Target, a DUF4440 domain-containing protein from Streptomycetaceae: MSAAAIVLAAVPATLVVQDRLDAAERDSLERAAQRIFQRDADLSTASWRSHPAPAGRDWGGAAAEARVDQVEKRGERAKVWVQQLTTPYTTTPTGTKPEATVPYVSSHLFVFERTGEDWRLAEDLTRSDQPE

Starting minibinder: DLEKLKKFIGKLKKALKQLEKLIAEVEEELRKVGDPNSPEGIALRAKLEENEEYYEQIKAMYLRFKAKEEREEAQQ

Structure prediction before any mutation:
Amino acid sequence: MSAAAIVLAAVPATLVVQDRLDAAERDSLERAAQRIFQRDADLSTASWRSHPAPAGRDWGGAAAEARVDQVEKRGERAKVWVQQLTTPYTTTPTGTKPEATVPYVSSHLFVFERTGEDWRLAEDLTRSDQPE
Amino acid sequence: DLEKLKKFIGKLKKALKQLEKLIAEVEEELRKVGDPNSPEGIALRAKLEENEEYYEQIKAMYLRFKAKEEREEAQQ
Repeated sequence: MSAAAIVLAAVPATLVVQDRLDAAERDSLERAAQRIFQRDADLSTASWRSHPAPAGRDWGGAAAEARVDQVEKRGERAKVWVQQLTTPYTTTPTGTKPEATVPYVSSHLFVFERTGEDWRLAEDLTRSDQPE
Repeated sequence: DLEKLKKFIGKLKKALKQLEKLIAEVEEELRKVGDPNSPEGIALRAKLEENEEYYEQIKAMYLRFKAKEEREEAQQ
């Protein structure tokens, strides 16, 4: 087990504090992140599928939950720190009796752009070396 | 919004309890293996390490969100 860790570099403090965010905007950003997480969890290439399912079980899918931690909103753009909880589950071969397997969390940094009353993902900064 | 925060904290707590159970099961199976360096023993040790890593990550997030809940409750 490696202790990994490239130290989290702090973002330079040249940025101004964000616009005020109302509850409806926070909910819309969380729903946008939720859609991304569930779509990714449903992919045939999702990371949890690389492990074989236990004997007598098939992979049934994964539940992905999003929780927005922090938002920096400026005009029509929002930088969002969002947490993901993923719980893969198995079923019988006929798709019944779901059983949760090993849950895990991940942290994400997204930039959304407003599109009408919704948000679209503009940048995923989670694994980037943080372009400038 | 406090209700959504409490719900997510509850899900993290449930995930921690699930991992505690899974870790205990792997520890028991590892104890039963006669040769911990057999293919089975190596696989169980790898599984245990992975589950413990996930547990610590979830615990850190749980504690951070629990502290946030306490701050928000103090503001009410």

All structures and binding outcomes here are computed, and none has been tested by experiment.

## Round 1

The starting binder, our first reference, takes E to D at position 50 and K to Y at position 68. E50 has no steady contact, while K68 salt-bridges target D69. Is this an improvement or a regression?

Result: A large predicted regression. The variant cannot be placed reliably on the target, so contacts offer no explanation.

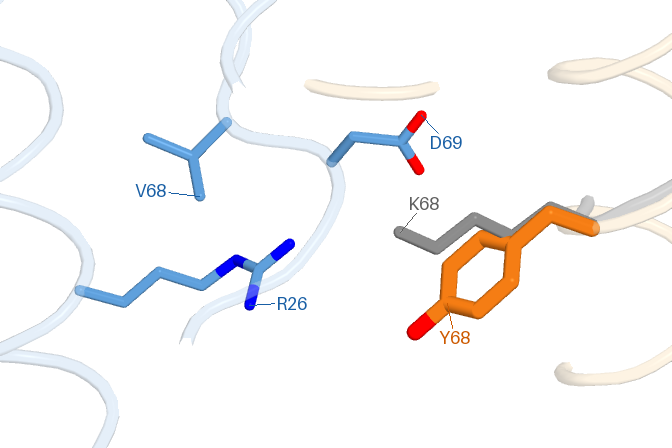
K to Y at position 68, overlaid on the reference pose, with the old side chain gray, the new one orange and target R26, V68 and D69 blue. Throughout, dashed lines are the polar contacts of just the one model drawn; the description keeps to bonds found in a majority of the models.

## Round 2

In the binder's first helix, L12 rests against target L85. Which way does L to F at position 12, with E to D at position 50, push binding?

Result: Sharply downward in the prediction, with no dependable bound structure. Phenylalanine may be too bulky, or aspartate may weaken the second helix.

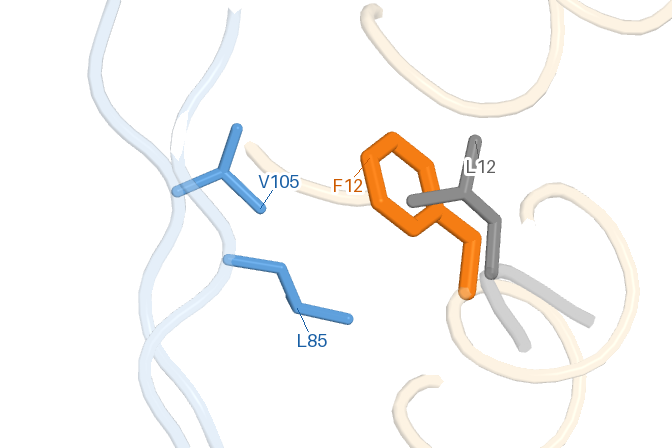
L to F at position 12, near target L85 and V105.

## Round 3

Binder K11 salt-bridges target E65, and binder Y54 lies against target V102 and Y104. How do K to E at position 11 and Y to G at position 54 rate?

Result: Very harmful, by prediction. E11 faces a like charge in target E65, G54 makes no steady contact, and binder N51 leaves target V102. Repulsion and lost packing could both contribute.

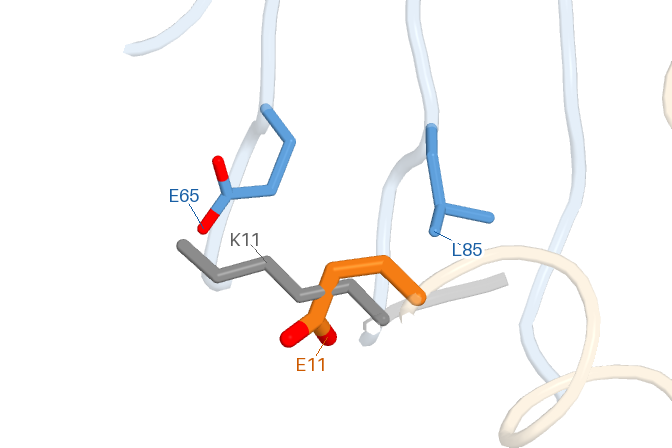
K to E at position 11, near target E65 and L85.

## Round 4

Is there any benefit from K to H at position 11 and N to V at position 51, where the old residues touch target E65 and V102 respectively?

Result: None; the pair is a major predicted liability. No trustworthy complex emerges to show why.

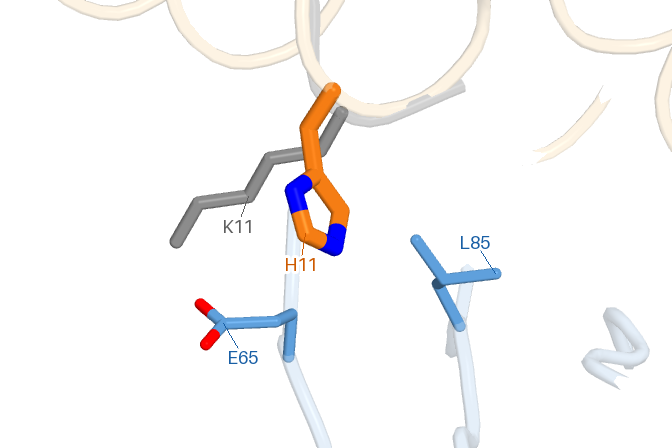
K to H at position 11, overlaid on the reference pose beside target E65 and L85.

## Round 5

Binder K4 salt-bridges target D27, and binder Y54 covers target V102 and Y104. Do K to E at position 4 and Y to E at position 54 improve on the reference or set it back?

Result: They set predicted binding far back and leave the pose uncertain. Acidic side chains plausibly suit neither the acidic D27 nor the largely nonpolar patch.

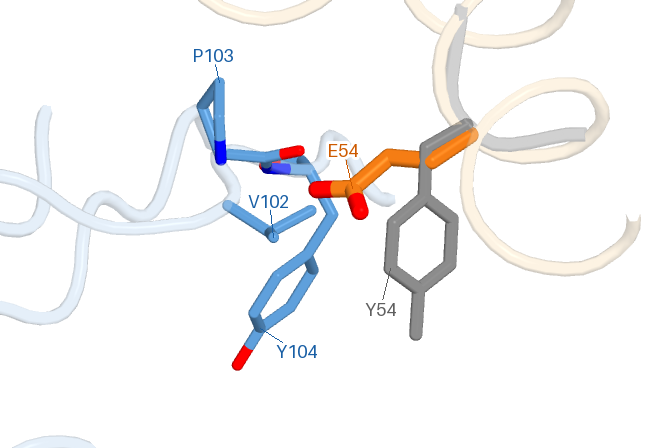
Y to E at position 54, overlaid on the reference pose beside target V102, P103 and Y104.

## Round 6

Binder A43 has no steady partner, unlike Y54 on target V102 and Y104. Where do A to K at position 43 and Y to K at position 54 send binding?

Result: Downward, as modeled. K43 stays free, and K54 keeps only target Y104. Binder L12, L19 and N51 also lose contacts, suggesting a wider loosening.

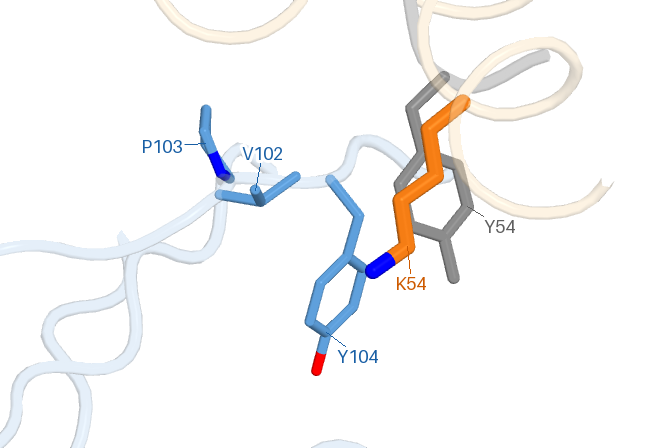
Y to K at position 54, near target V102, P103 and Y104.

## Round 7

In the second helix, M61 sits against target Q83 and V105, and K68 pairs with target D69. How do M to F at position 61 and K to H at position 68 rate?

Result: Predicted to be very harmful, with no settled pose. A rigid ring may fit poorly where flexible methionine sits, though neither replacement is tested alone.

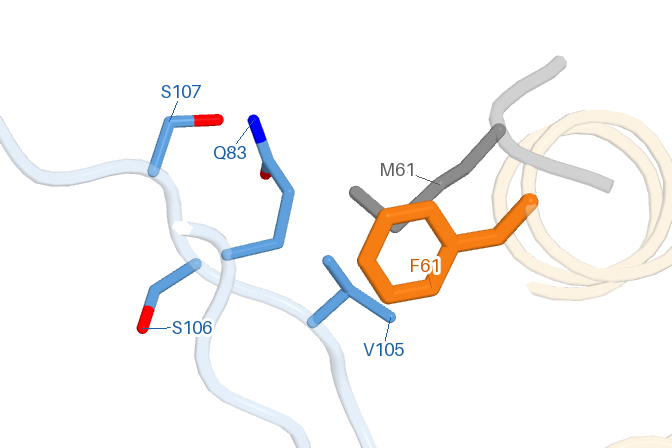
M to F at position 61, near target Q83, V105, S106 and S107.

## Round 8

Binder F8 nestles against target R67 and L85, while binder R64 salt-bridges target D69. Does binding benefit from F to Y at position 8 and R to M at position 64?

Result: No, the computed penalty is large, and the binder's placement is unreliable. Burying a hydroxyl or removing the salt bridge could be responsible.

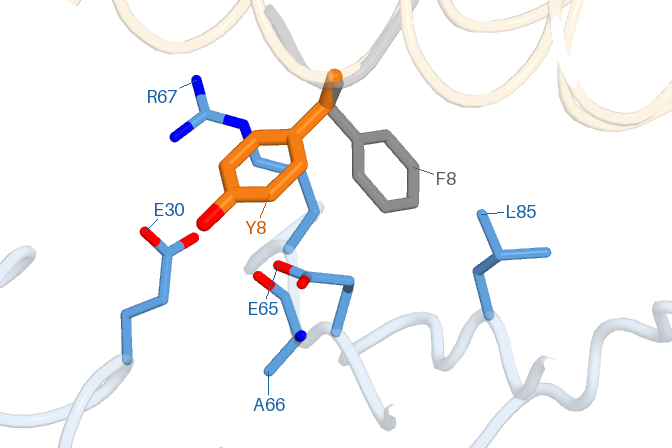
F to Y at position 8, overlaid on the reference pose beside target E65, R67 and L85.

## Round 9

Are L to E at position 12 and K to R at position 68 a step forward or back? The old residues meet target L85 and D69 respectively.

Result: A long step back in predicted binding, without a credible pose. Arginine preserves the charge, so suspicion falls on glutamate beside the hydrophobic target L85.

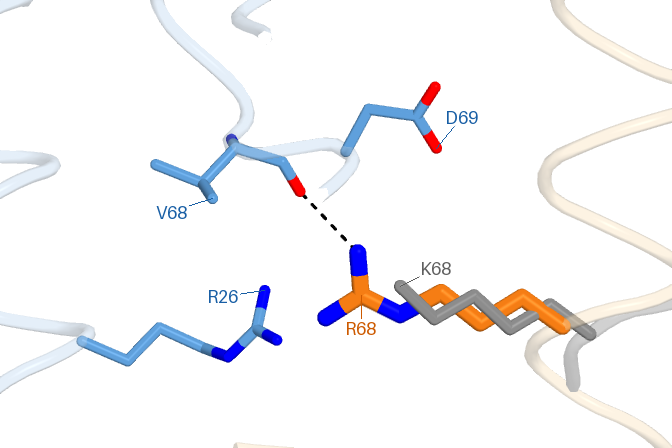
K to R at position 68, near target R26, V68 and D69.

## Round 10

Binder D1 salt-bridges target R67 near the like-charged target D27, and binder K11 pairs with target E65. Which way do D to E at position 1 and K to A at position 11 move binding?

Result: Nowhere; predicted binding stays about level, and the starting design remains the reference. E1 keeps the same contacts, while A11 only grazes target E65 and L85. The K11 salt bridge appears dispensable.

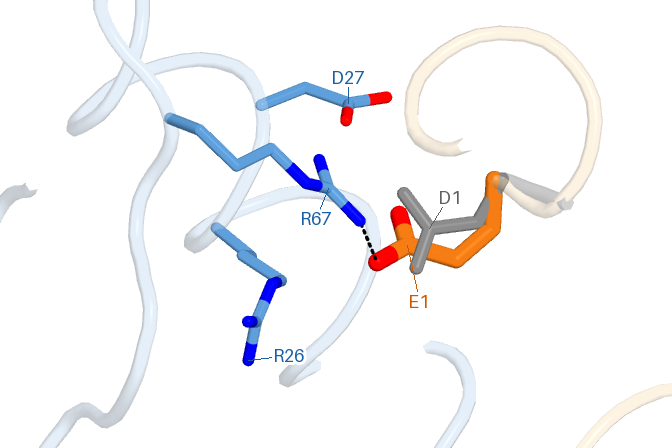
D to E at position 1, near target R26, D27 and R67.

## Round 11

Binder E50 lacks a steady contact, and binder F65 leans on target R67, D69 and Q83. How do E to Y at position 50 and F to N at position 65 rate?

Result: Beneficial, by prediction, and this variant becomes the reference. Y50 reaches target H51, and N65 hydrogen-bonds to target R67 and Q83. Elsewhere in the binder, M61 gains target S106, L19 shifts from target P103 to V102, and L12 and L22 lose packing. The added aromatic contact, the better polar match or both may explain the gain.

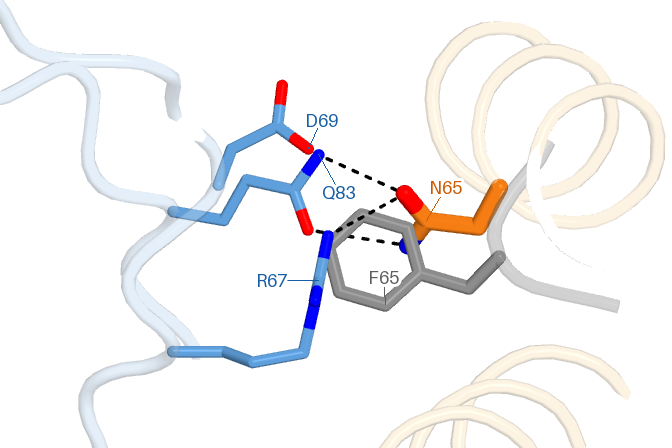
F to N at position 65, near target R67, D69 and Q83.

## Round 12

Binder F8 now touches target R67, Q83 and L85, while binder N51 has no steady partner. Is anything gained from F to W at position 8 and N to E at position 51?

Result: Yes, a predicted benefit, and both replacements join the reference. W8 spans target E65, A66, R67, Q83, Q84 and L85 and hydrogen-bonds to Q83. Binder E51 and L22 meet target V102, binder L19 regains target P103, and binder Q18 hydrogen-bonds to the backbone of target A100. Tryptophan's broad ring and NH group seem well suited to these strands, although E51 may share the credit.

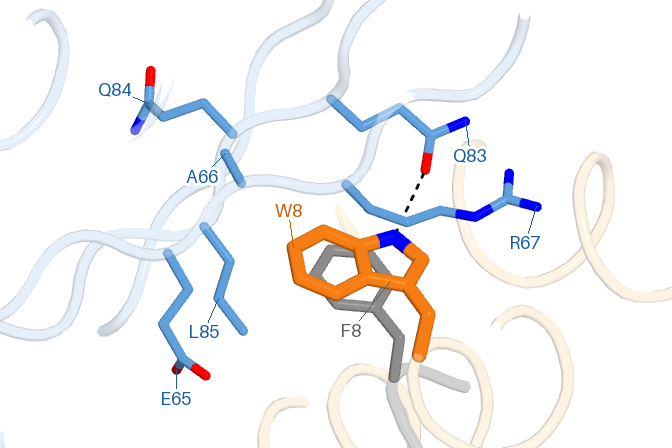
F to W at position 8, near target E65 to R67 and Q83 to L85.

## Round 13

Binder L5 just brushes target R67, and binder L22 rests on target T101 and V102. Do L to F at position 5 and L to K at position 22 bring improvement or regression?

Result: A predicted regression. F5 still only brushes target R67, and K22 keeps target V102 alone. Despite new hydrogen bonds elsewhere, binder K4, A15 and Q18 lose their links to target E30, P103 and A100 respectively. The first helix may be seated less well.

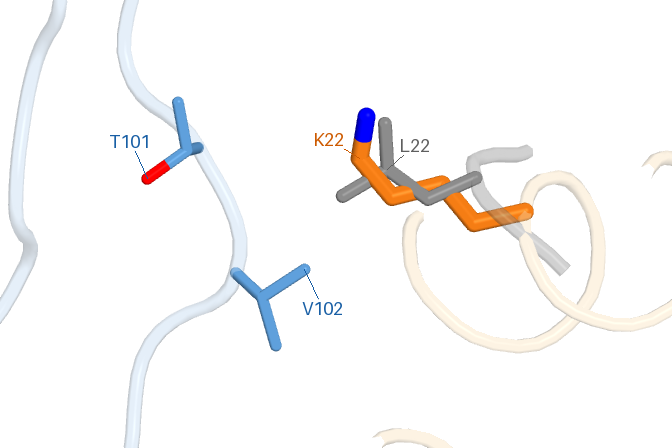
L to K at position 22, near target T101 and V102.

## Round 14

Binder E52 has no steady contact, while K68 bonds to target D69 close to the positive target R67. In which direction do E to Q at position 52 and K to E at position 68 push binding?

Result: Computed binding roughly stays put, so the reference is kept. Neither new residue holds the target, and binder L19 loses target V102. Relief of repulsion may offset the lost bonds.

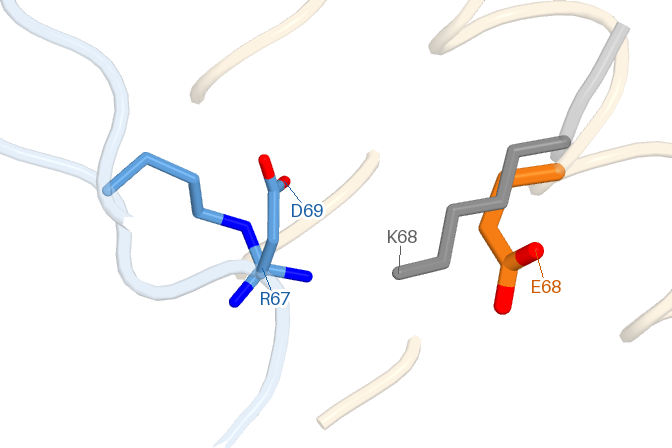
K to E at position 68, near target R67 and D69.

## Round 15

Binder Y54 contacts target V102 and Y104, and binder I58 contacts target P103 and V105. How do Y to K at position 54 and I to V at position 58 rate?

Result: About neutral, as modeled, and the reference stands. K54 keeps both partners, V58 keeps only target V105, and binder L19 loses target V102. Lysine's carbon chain may stand in for the ring here, unlike in round 6, where the background and accompanying replacement differ.

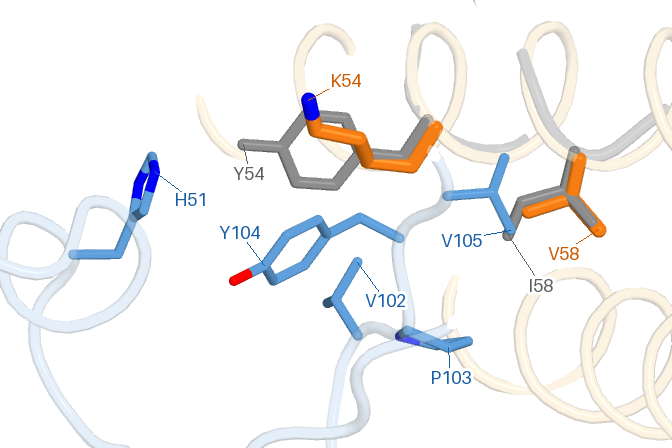
Y to K at position 54 and I to V at position 58, near target H51 and V102 to V105.

## Round 16

Binder Y54 touches target V102 and Y104, and binder M61 lies across target Q83, V105 and S106. Is there a benefit from Y to I at position 54 and M to Q at position 61?

Result: None; together they are a predicted liability. I54 loses target Y104, and Q61 loses target S106. Shorter reach at one position and greater polarity at the other probably thin the packing.

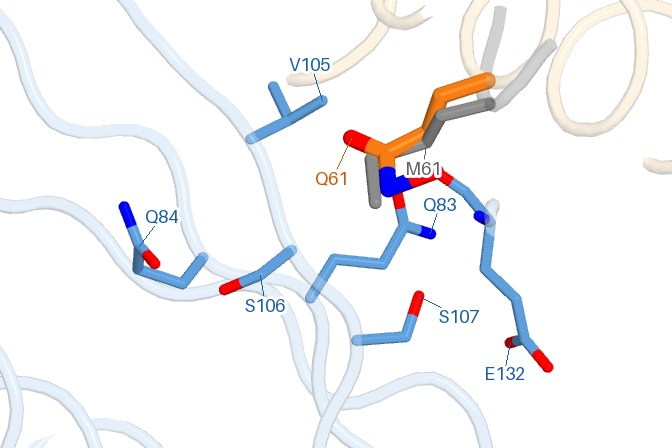
M to Q at position 61, near target Q83, V105 and S106.

## Round 17

Binder W8 spreads over the target strands around R67 and L85, and both it and binder N65 hydrogen-bond to target Q83. Are W to Q at position 8 and N to K at position 65 an advance or a setback?

Result: A severe predicted setback, with no reliable complex. Losing the broad ring or putting a positive charge near target R67 could explain it.

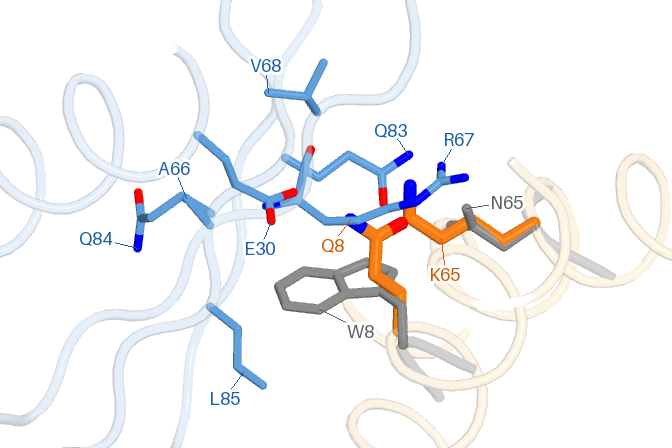
W to Q at position 8 and N to K at position 65, overlaid on the reference pose beside target R67, Q83 and L85.

## What does this target want from a binder?

The best design comes from round 12 and is predicted to bind far better than the start. It carries F to W at position 8, E to Y at position 50, N to E at position 51 and F to N at position 65.

Final sequence: DLEKLKKWIGKLKKALKQLEKLIAEVEEELRKVGDPNSPEGIALRAKLEYEEEYYEQIKAMYLRNKAKEEREEAQQ

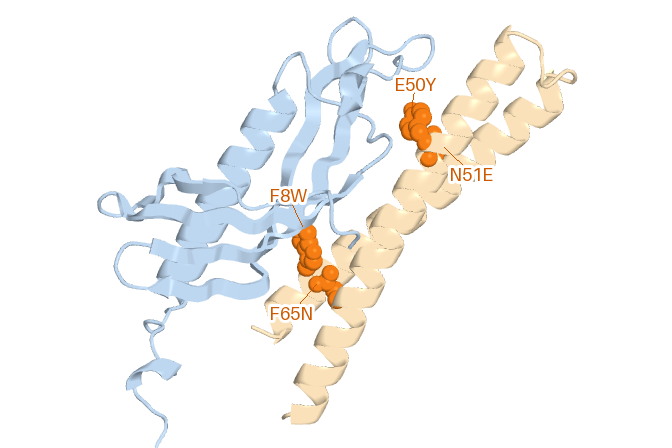
The final complex, with the target pale blue, the binder pale orange and side chains that differ from the start as orange spheres.

The predictions favor a broad aromatic residue, tryptophan, at binder position 8 and a small polar one, asparagine, at 65, both hydrogen-bonding to target Q83. They also favor largely nonpolar packing along target T101 to S106, supplied by binder A15, L19, L22, Y54, I58 and M61. Binder Y50 and E51 add contact with target V102, and the tyrosine also reaches target H51. The salt bridges from binder K11 and K68 appear negotiable, and position 54 can accept lysine when its packing survives.

Because replacements come in pairs, individual blame remains an inference. With that caution, the predictions disfavor acidic residues facing target D27 or E65, tyrosine or glutamine at binder position 8, phenylalanine or glutamate at 12, lysine at 22, phenylalanine or glutamine at 61, and side chains at 54 that fail to cover both target V102 and Y104.